The surface covered by this nanobody lay on an XRE family transcriptional regulator from Vibrio. It was formed mainly by two helical stretches and the loops that follow them, with acidic side chains sitting right beside hydrophobic ones.

The target sequence: MSNKMKYDNSTLNKIELMKAIRNKIKEDHLRQREVAEILDIKQPRVSDLIALKHERFSLDILIGYLETFGCVIKFESKELINRKTNLVSTKVLKCKTKYRSLIVN

The starting nanobody: QVQLQESGGGLVQAGGSLRLSCAASGNIGNIRRVGWYRQAPGKERELVASIVREGYTNYADSVKGRFTISRDNAKNTVYLQMNSLKPEDTAVYYCAAKERGSGSINPLSPEAFAYWGQGTQVTVSS

Co-folded model of the target and the binder:
């Protein structure tokens, strides 16, 4: 007997947005303290983001974080005719705001 | 406990400039973010710009390159410099402020802001 765990569509979309946030942090070379300041959250919350603890975040809050980084999010509804299902997917198109660290090492 | 007072609104021709001011008073030591929101008739209140204590800023796409938010810590005042104004910038402009949140609310949502000014009308004529 094997059990398969499968994320639903909402969870997959949250993980995609969290990965985009993590990539933005890396691209801008931001320390977690700086991310906390940009997002108005405490550092443990930033750690949860980077660790992809998706259960601790709503889709709405993740969208808000990406918007705070100036990112454009595209939502697409795709009909999978062969499977008779619709999927809603998210894509982070481009983040126009580039933050630089304001803290000299 | 925190009071916010906007000033600097008015009537201006398209292409003109205005500077809005938001003076904060009261127990302001825990304020982490100040934002400008606007609401045109029949529309929802929308973010224009925000600034955190450490100087990071955010802008709505519709105002990038035309509007600049800045802060004068000595005067406890946040400014919104509005250049190249367009008729679609016509709205009531609100100053809002918040403390550090729990992370359960979108940080730029109006719901995240505990303190609001009375609003100042900006009207841009063609």
């Amino acid at each position: 007997m094997s059990n398969k765990m499968k994320y639903d569509n909402s969870t997959l979309n949250k993980i995609e947005l969290m990965k985009a946030i993590r990539n933005k942090i890396k691209e801008d070379h931001l320390r977690q303290r700086e991310v906390a300041e940009i997002l108005d959250i405490k550092q443990p919350r930033v750690s949860d983001l980077i660790a992809l603890k998706h259960e601790r975040f709503s889709l709405d809050i993740l969208i808000g974080y990406l918007e705070t980084f100036g990112c454009v999010i595209k939502f697409e509804s795709k009909e999978l005719i062969n499977r008779k299902t619709n999927l809603v997917s998210t894509k982070v198109l481009k983040c126009k705001t580039k933050y630089r660290s304001l803290i000299v090492n | 406990q925190v009071q916010l007072q906007e000033s600097g609104g008015g009537l201006v021709q398209a292409g003109g400039s205005l500077r809005l001011s938001c003076a904060a008073s009261g127990n302001i030591g825990n304020i982490r973010r100040v934002g400008w929101y606007r609401q045109a008739p029949g529309k929802e209140r929308e973010l224009v710009a925000s600034i955190v204590r450490e100087g990071y800023t955010n802008y709505a796409d519709s105002v990038k390159g035309r509007f600049t938010i800045s802060r004068d810590n000595a005067k406890n005042t946040v400014y919104l410099q509005m250049n190249s104004l367009k008729p679609e910038d016509t709205a009531v402009y609100y100053c809002a402020a918040k403390e550090r949140g729990s992370g359960s609310i979108n940080p730029l949502s109006p719901e995240a802001f505990a303190y609001w000014g009375q609003g100042t009308q900006v009207t841009v004529s063609s």

All the structures and outcomes here came from a computational model rather than from measurement, and real binding may differ. Residues are numbered sequentially along each chain, not by an antibody scheme. A script chose the replacements and made each variant from the best design so far, which we will call the reference.

## Variant 1: K98Y

We begin in the binder's CDR3, where K98Y raised predicted affinity. The lysine had formed a salt bridge with the target's D40; the tyrosine lay against the same aspartate and hydrogen-bonded to it instead.

The effects spread. The binder's R32 gained a hydrogen bond to the backbone of target E37, and its Y56 gained one to target D28. Meanwhile, binder R33 lost its salt bridge with target D40, and binder N58 and G101 lost hydrogen bonds. The benefit may therefore have come from the rearrangement as a whole. This variant became the reference.

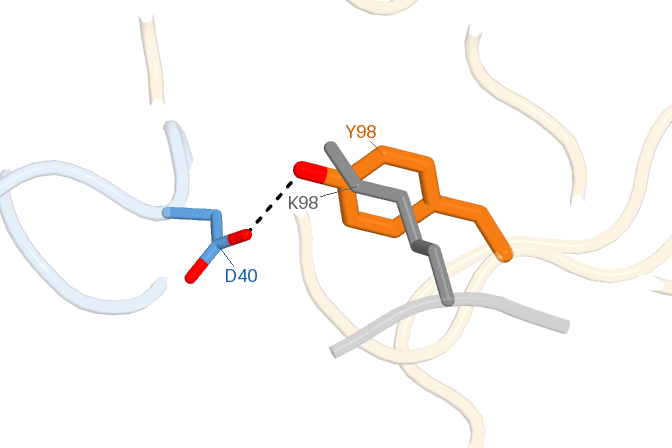
K98Y beside target D40, with the old side chain in gray, the new one in orange and the target in blue. These views use one predicted model apiece and draw its polar contacts as dashes; only those that persist from model to model count as bonds in the text.

## Variant 2: R32N

In CDR1, R32N made a far poorer predicted binder. The arginine had paired with the target's E37 and D40 and hydrogen-bonded to the E37 backbone. With the shorter, neutral asparagine, the model could not place the nanobody reliably. Plausibly this reference, already without K98, could not spare another positive charge near those acids.

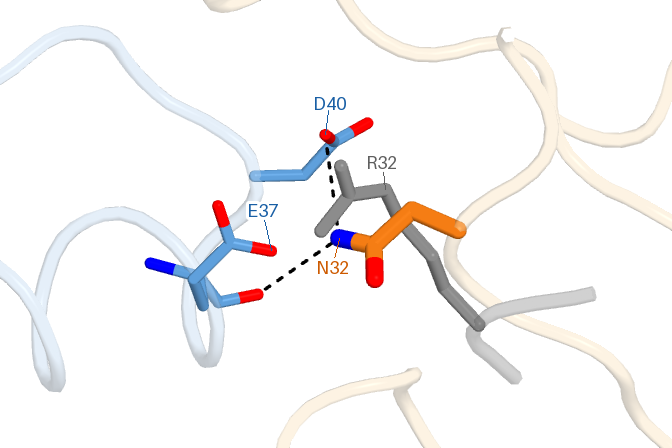
R32N with target E37 and D40.

## Variant 3: R32N and V52I

Combined with V52I in CDR2, R32N came out behind the reference in the prediction. The asparagine kept the hydrogen bond to the backbone of target E37 but could not supply the salt bridges. Where valine had only grazed target T68, isoleucine rested against target E37 and I38. The setback was smaller than with R32N alone, which suggests that the larger hydrophobic side chain partly compensated.

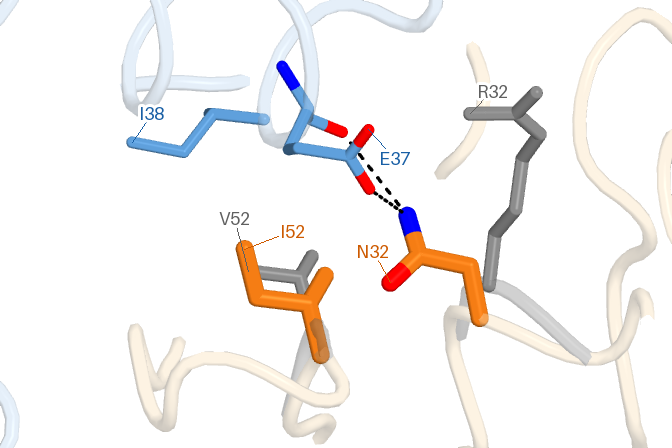
R32N and V52I near target E37 and I38, with the old binder laid onto the new pose.

## Variant 4: E54K

Predicted affinity fell with the CDR2 charge reversal E54K. You might have expected otherwise: the glutamate had sat near the like charge of target E37, whereas the lysine formed a salt bridge with target E34 and stayed against I38. However, the binder's R32 lost its hydrogen bond to the backbone of target E37. The new ion pair may not have repaid that disturbance next door.

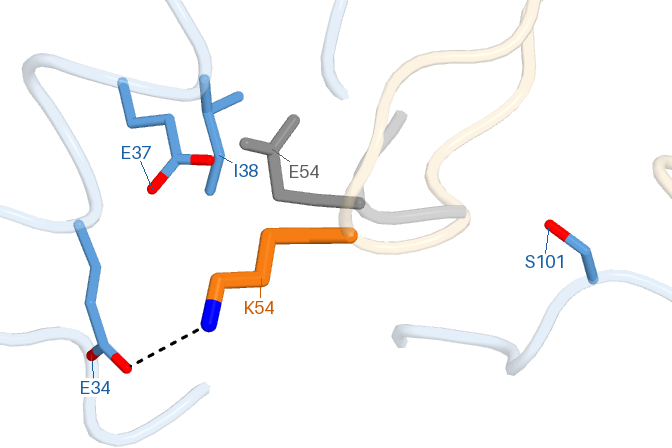
E54K among target E34, E37, I38 and S101.

## Variant 5: V52I and I105G

When V52I was paired with I105G in CDR3, the modelled interface deteriorated sharply, leaving no trustworthy arrangement to inspect. The binder's V52 had only brushed target T68, and its I105 target I61, so the old contacts did not explain a loss this large.

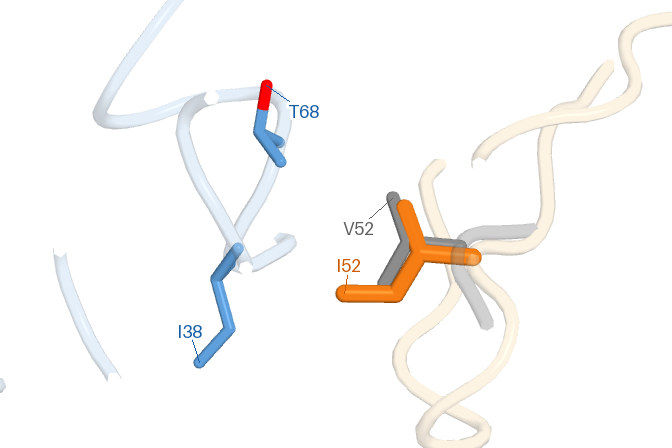
V52I near target I38 and T68, overlaid on the earlier design's pose.

## Variant 6: R33H

The CDR1 replacement R33H was predicted to impair binding severely. The binder's arginine had donated a hydrogen bond to the backbone of target I38. Histidine is shorter and mostly uncharged, so it may have lacked both the reach and the attraction to this acidic surface, though its own contacts were too uncertain to read.

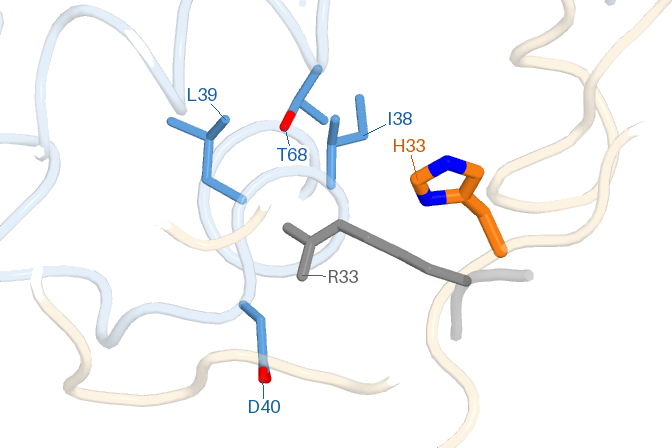
Binder R33H with target I38, L39, D40 and T68.

## Variant 7: Y56R

Back in CDR2, Y56R came out far behind in the prediction. The tyrosine had nestled against the target's D28, I38 and F69, with a hydrogen bond to D28. Arginine could in principle pair with that aspartate, but no convincing complex emerged. An aromatic ring probably suited the hydrophobic neighbours better.

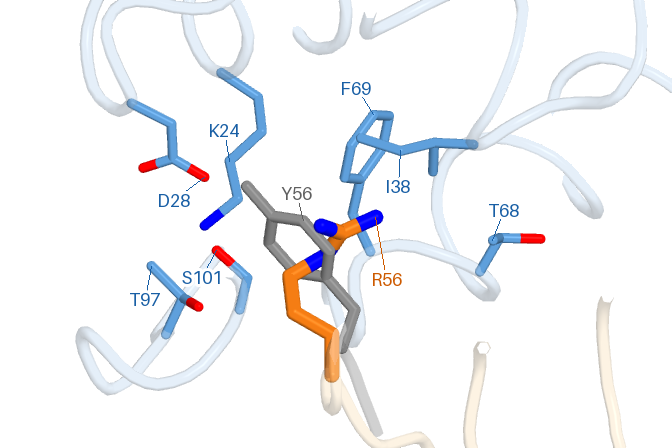
Y56R near target D28, I38, T68 and F69, overlaid on the earlier design's pose.

## Variant 8: Y98K and I105G

Predicted affinity dropped steeply when the reversion Y98K accompanied I105G. The tyrosine's hydrogen bond to target D40 was removed, and the model was too unsure of the complex to show whether lysine recovered its salt bridge. This amounted to the starting nanobody with a glycine at 105, so undoing the earlier gain and loosening CDR3 could both have contributed.

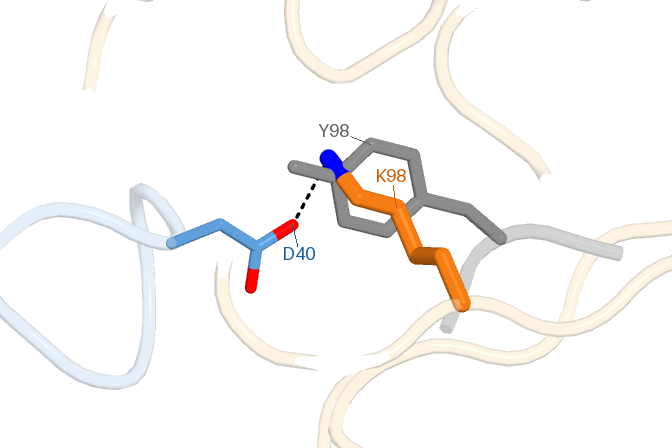
Y98K beside target D40.

## Variant 9: G103L and I105G

The CDR3 pair G103L and I105G gave a much poorer predicted binder, with no settled position on the target. The binder's G103 had lightly touched target D40, I41, R45, I61 and Y65. Such surroundings may have left little room for leucine, although its effect could not be separated from that of I105G.

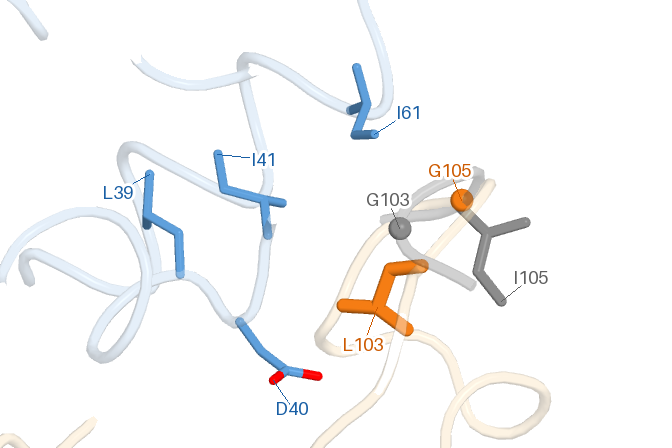
G103L and I105G with target L39, D40, I41 and I61.

## Variant 10: R33Y

With R33Y in the binder's CDR1, the modelled interface deteriorated badly. The arginine that had bonded to the backbone of target I38 was gone, and the tyrosine could not be located with confidence. Taken with the histidine result, this suggested that a ring was no substitute for a long, positively charged donor.

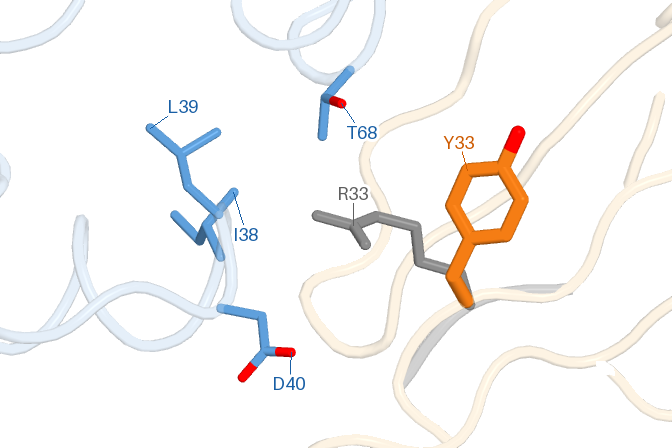
Binder R33Y near target I38, L39, D40 and T68, overlaid on the earlier design's pose.

## Variant 11: Y56G and R100G

Together, Y56G in CDR2 and R100G in CDR3 were predicted to impair binding greatly. One removed the ring that lay against target D28, I38 and F69, and the other removed a salt bridge to target D40. No dependable binding mode remained. Either loss, or the flexibility of the new glycines, could have been responsible.

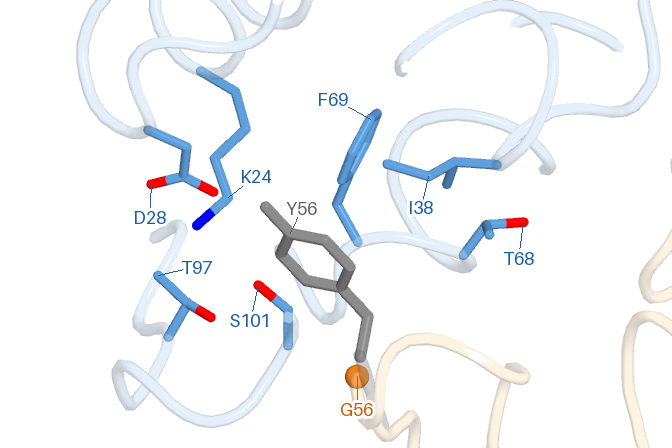
Y56G near target D28, I38, T68 and F69, overlaid on the earlier design's pose.

## Variant 12: G103H and P107N

G103H with P107N, both in CDR3, sent predicted affinity far down. The proline had sat against the target's G64 and Y65, and the glycine had skimmed the surface nearby. The new contacts could not be established, but crowding by histidine and the loss of proline's rigid, nonpolar ring were both reasonable suspects.

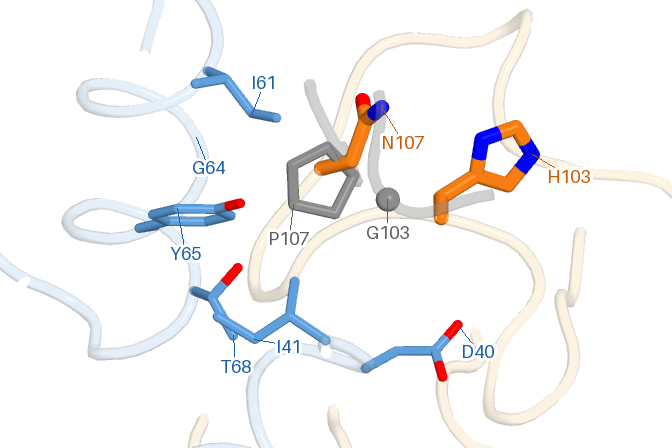
G103H and P107N near target D40, I41, G64 and Y65, overlaid on the earlier design's pose.

## Variant 13: N58D and N106D

Next came N58D in CDR2 and N106D in CDR3, which finished far behind in the prediction. The binder's N58 had touched target E67, and its N106 had hydrogen-bonded to target D60. Each replacement thus put a negative charge where a neutral amide had faced an acid. Repulsion was a likely cause, though there was no reliable structure to confirm it.

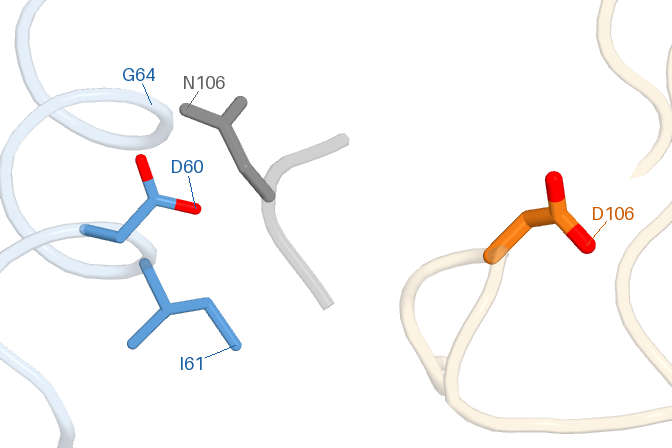
N106D near target D60, I61 and G64, overlaid on the earlier design's pose.

## Variant 14: R33V and G103D

A nanobody carrying R33V and G103D was a far poorer predicted binder, and its placement was unresolved. Valine's side chain could not reproduce the arginine's hydrogen bond to target I38, while aspartate added bulk and negative charge near target D40. Either could have done the damage.

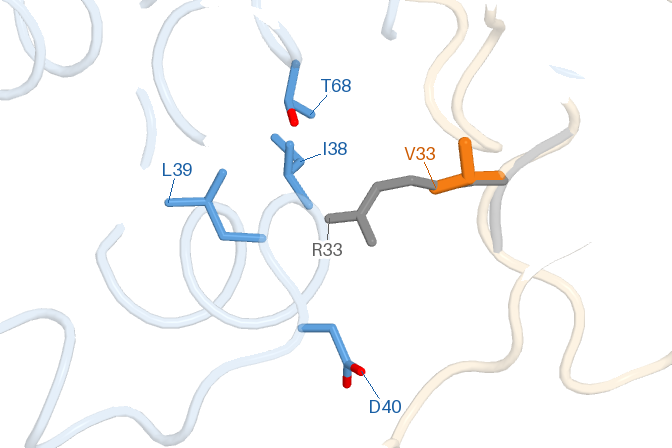
Binder R33V near target I38, L39, D40 and T68, overlaid on the earlier design's pose.

## Variant 15: R32N and Y98K

R32N together with Y98K came out ahead in the prediction. The asparagine kept the hydrogen bond to the backbone of target E37 and made another to D40. The lysine restored its salt bridge with target D40, and the binder's R33 regained one too, although its Y56 let go of target D28.

Recall that R32N had been very costly alongside Y98. One reading is that this acidic patch needed positive charge, and that binder K98 and R33 could provide it in place of R32. This variant, simply the starting sequence plus R32N, became the reference.

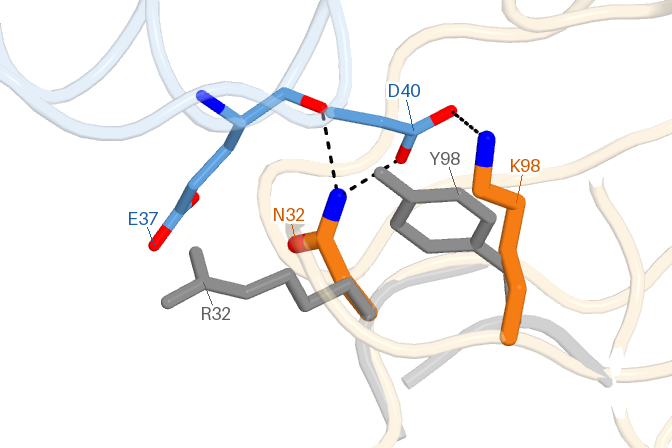
R32N and Y98K with target E37 and D40, with the old binder laid onto the new pose.

## Variant 16: V52I and I105G

On this reference, V52I and I105G improved the modelled interface. Locally, little changed: isoleucine lay against target E37 and I38, as valine by now did, and glycine only skimmed target I61 and Y65.

The larger changes were elsewhere. Binder E54 formed a salt bridge with the target's own R33, binder R100 formed one with target E37, and binder S102 made a backbone-to-backbone hydrogen bond with target D40. In exchange, binder N32 lost its hydrogen bond to that aspartate. Perhaps the pair let the loops settle differently, but neither replacement could be credited alone. The same pair had fared very badly in variant 5, so the surrounding sequence mattered. Both were carried into the new reference.

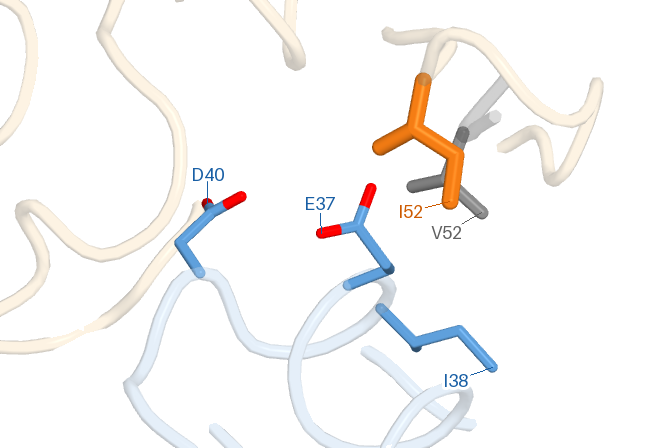
V52I with target E37, I38 and D40.

## Variant 17: R100V and P107L

Predicted affinity was about unchanged by R100V and P107L in CDR3. Valine gave up the salt bridge to target E37, and the binder's R33 lost its bridge to target D40. Leucine kept proline's contacts with target L39 and T68, lost those with G64 and Y65, and hydrogen-bonded to T68 through its backbone. Binder Y56 also reached target D28 and L30. Gains and losses apparently cancelled, and the reference stayed.

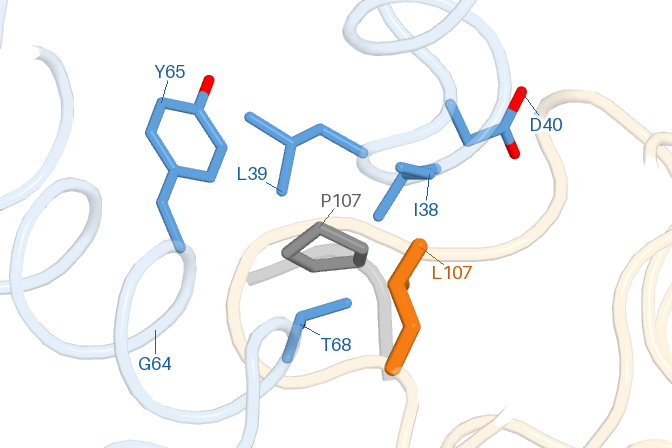
P107L among target L39, G64, Y65 and T68.

## Variant 18: G101N

G101N, also in CDR3, was predicted to impair binding. The glycine had lain lightly along target D40, I41 and K42. Asparagine made firmer contact with K42, but binder R33 no longer pressed against target D40, nor binder P107 against target G64. Making room for a side chain may have shifted the loop, and the replacement was not kept.

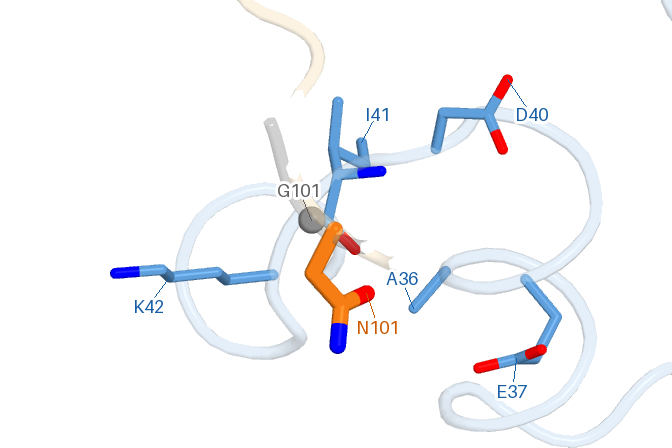
G101N with target D40, I41 and K42.

## Variant 19: Y56W

In CDR2, Y56W came out roughly level in the prediction. Like tyrosine, tryptophan leaned on target I38 and hydrogen-bonded to the backbone of target T68. It lost the hydrogen bond to target F69 but made packing contacts with that residue and the target's K98. The site seemed to accept a larger aromatic ring without rewarding it, so tyrosine remained.

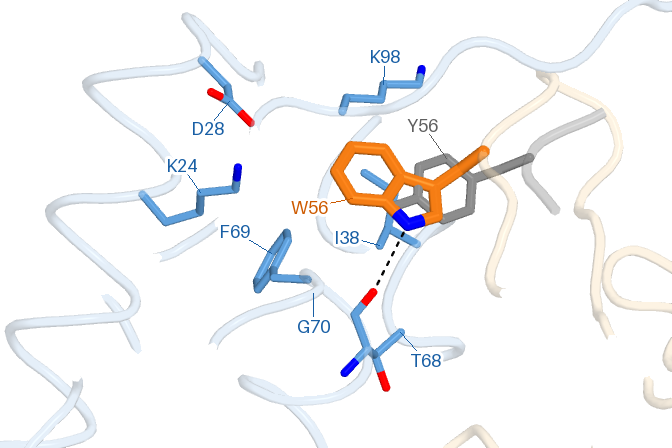
Y56W among target I38, T68, F69 and K98.

## The resulting design and its lessons

The best design was variant 16, which differed from the start by R32N, V52I and I105G. It was a far better predicted binder than the starting nanobody, although confidence in its modelled interface was only moderate.

Its sequence: QVQLQESGGGLVQAGGSLRLSCAASGNIGNINRVGWYRQAPGKERELVASIIREGYTNYADSVKGRFTISRDNAKNTVYLQMNSLKPEDTAVYYCAAKERGSGSGNPLSPEAFAYWGQGTQVTVSS

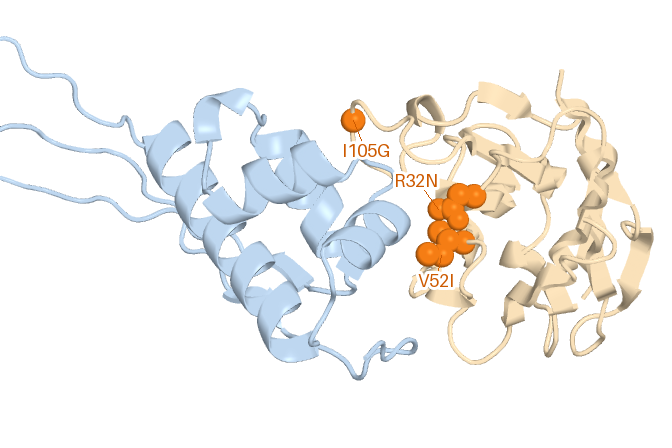
The whole final complex, with the target in pale blue, the binder in pale orange and the side chains that differ from the start as orange spheres.

So what did this target want? Around its E37 and D40, the predictions favored positive charge and hydrogen-bond donors, supplied by the binder's R33, K98, R100 and N32. Every variant that replaced binder R33 fell far behind, whereas R100 could be given up in the company of P107L. Asparagine at binder position 32 was favored alongside K98, and arginine alongside Y98.

Over the target's I38, L39, Y65 and T68, the predictions favored an aromatic ring at binder position 56 and a nonpolar residue at 107, with the binder's N58 and L108 also contacting T68. The binder's I52 and G105 helped as a pair once N32 and K98 were in place. Glycine was favored at binder position 101 and probably at 103, where the CDR3 backbone ran close enough to hydrogen-bond to target D40.

The predictions argued against adding bulk at those two glycines, removing the ring at binder position 56, reversing the charge of binder E54, or placing new acids opposite the target's own. They also cautioned against judging a replacement in only one setting, since the same change could lower predicted affinity in one sequence and raise it in another.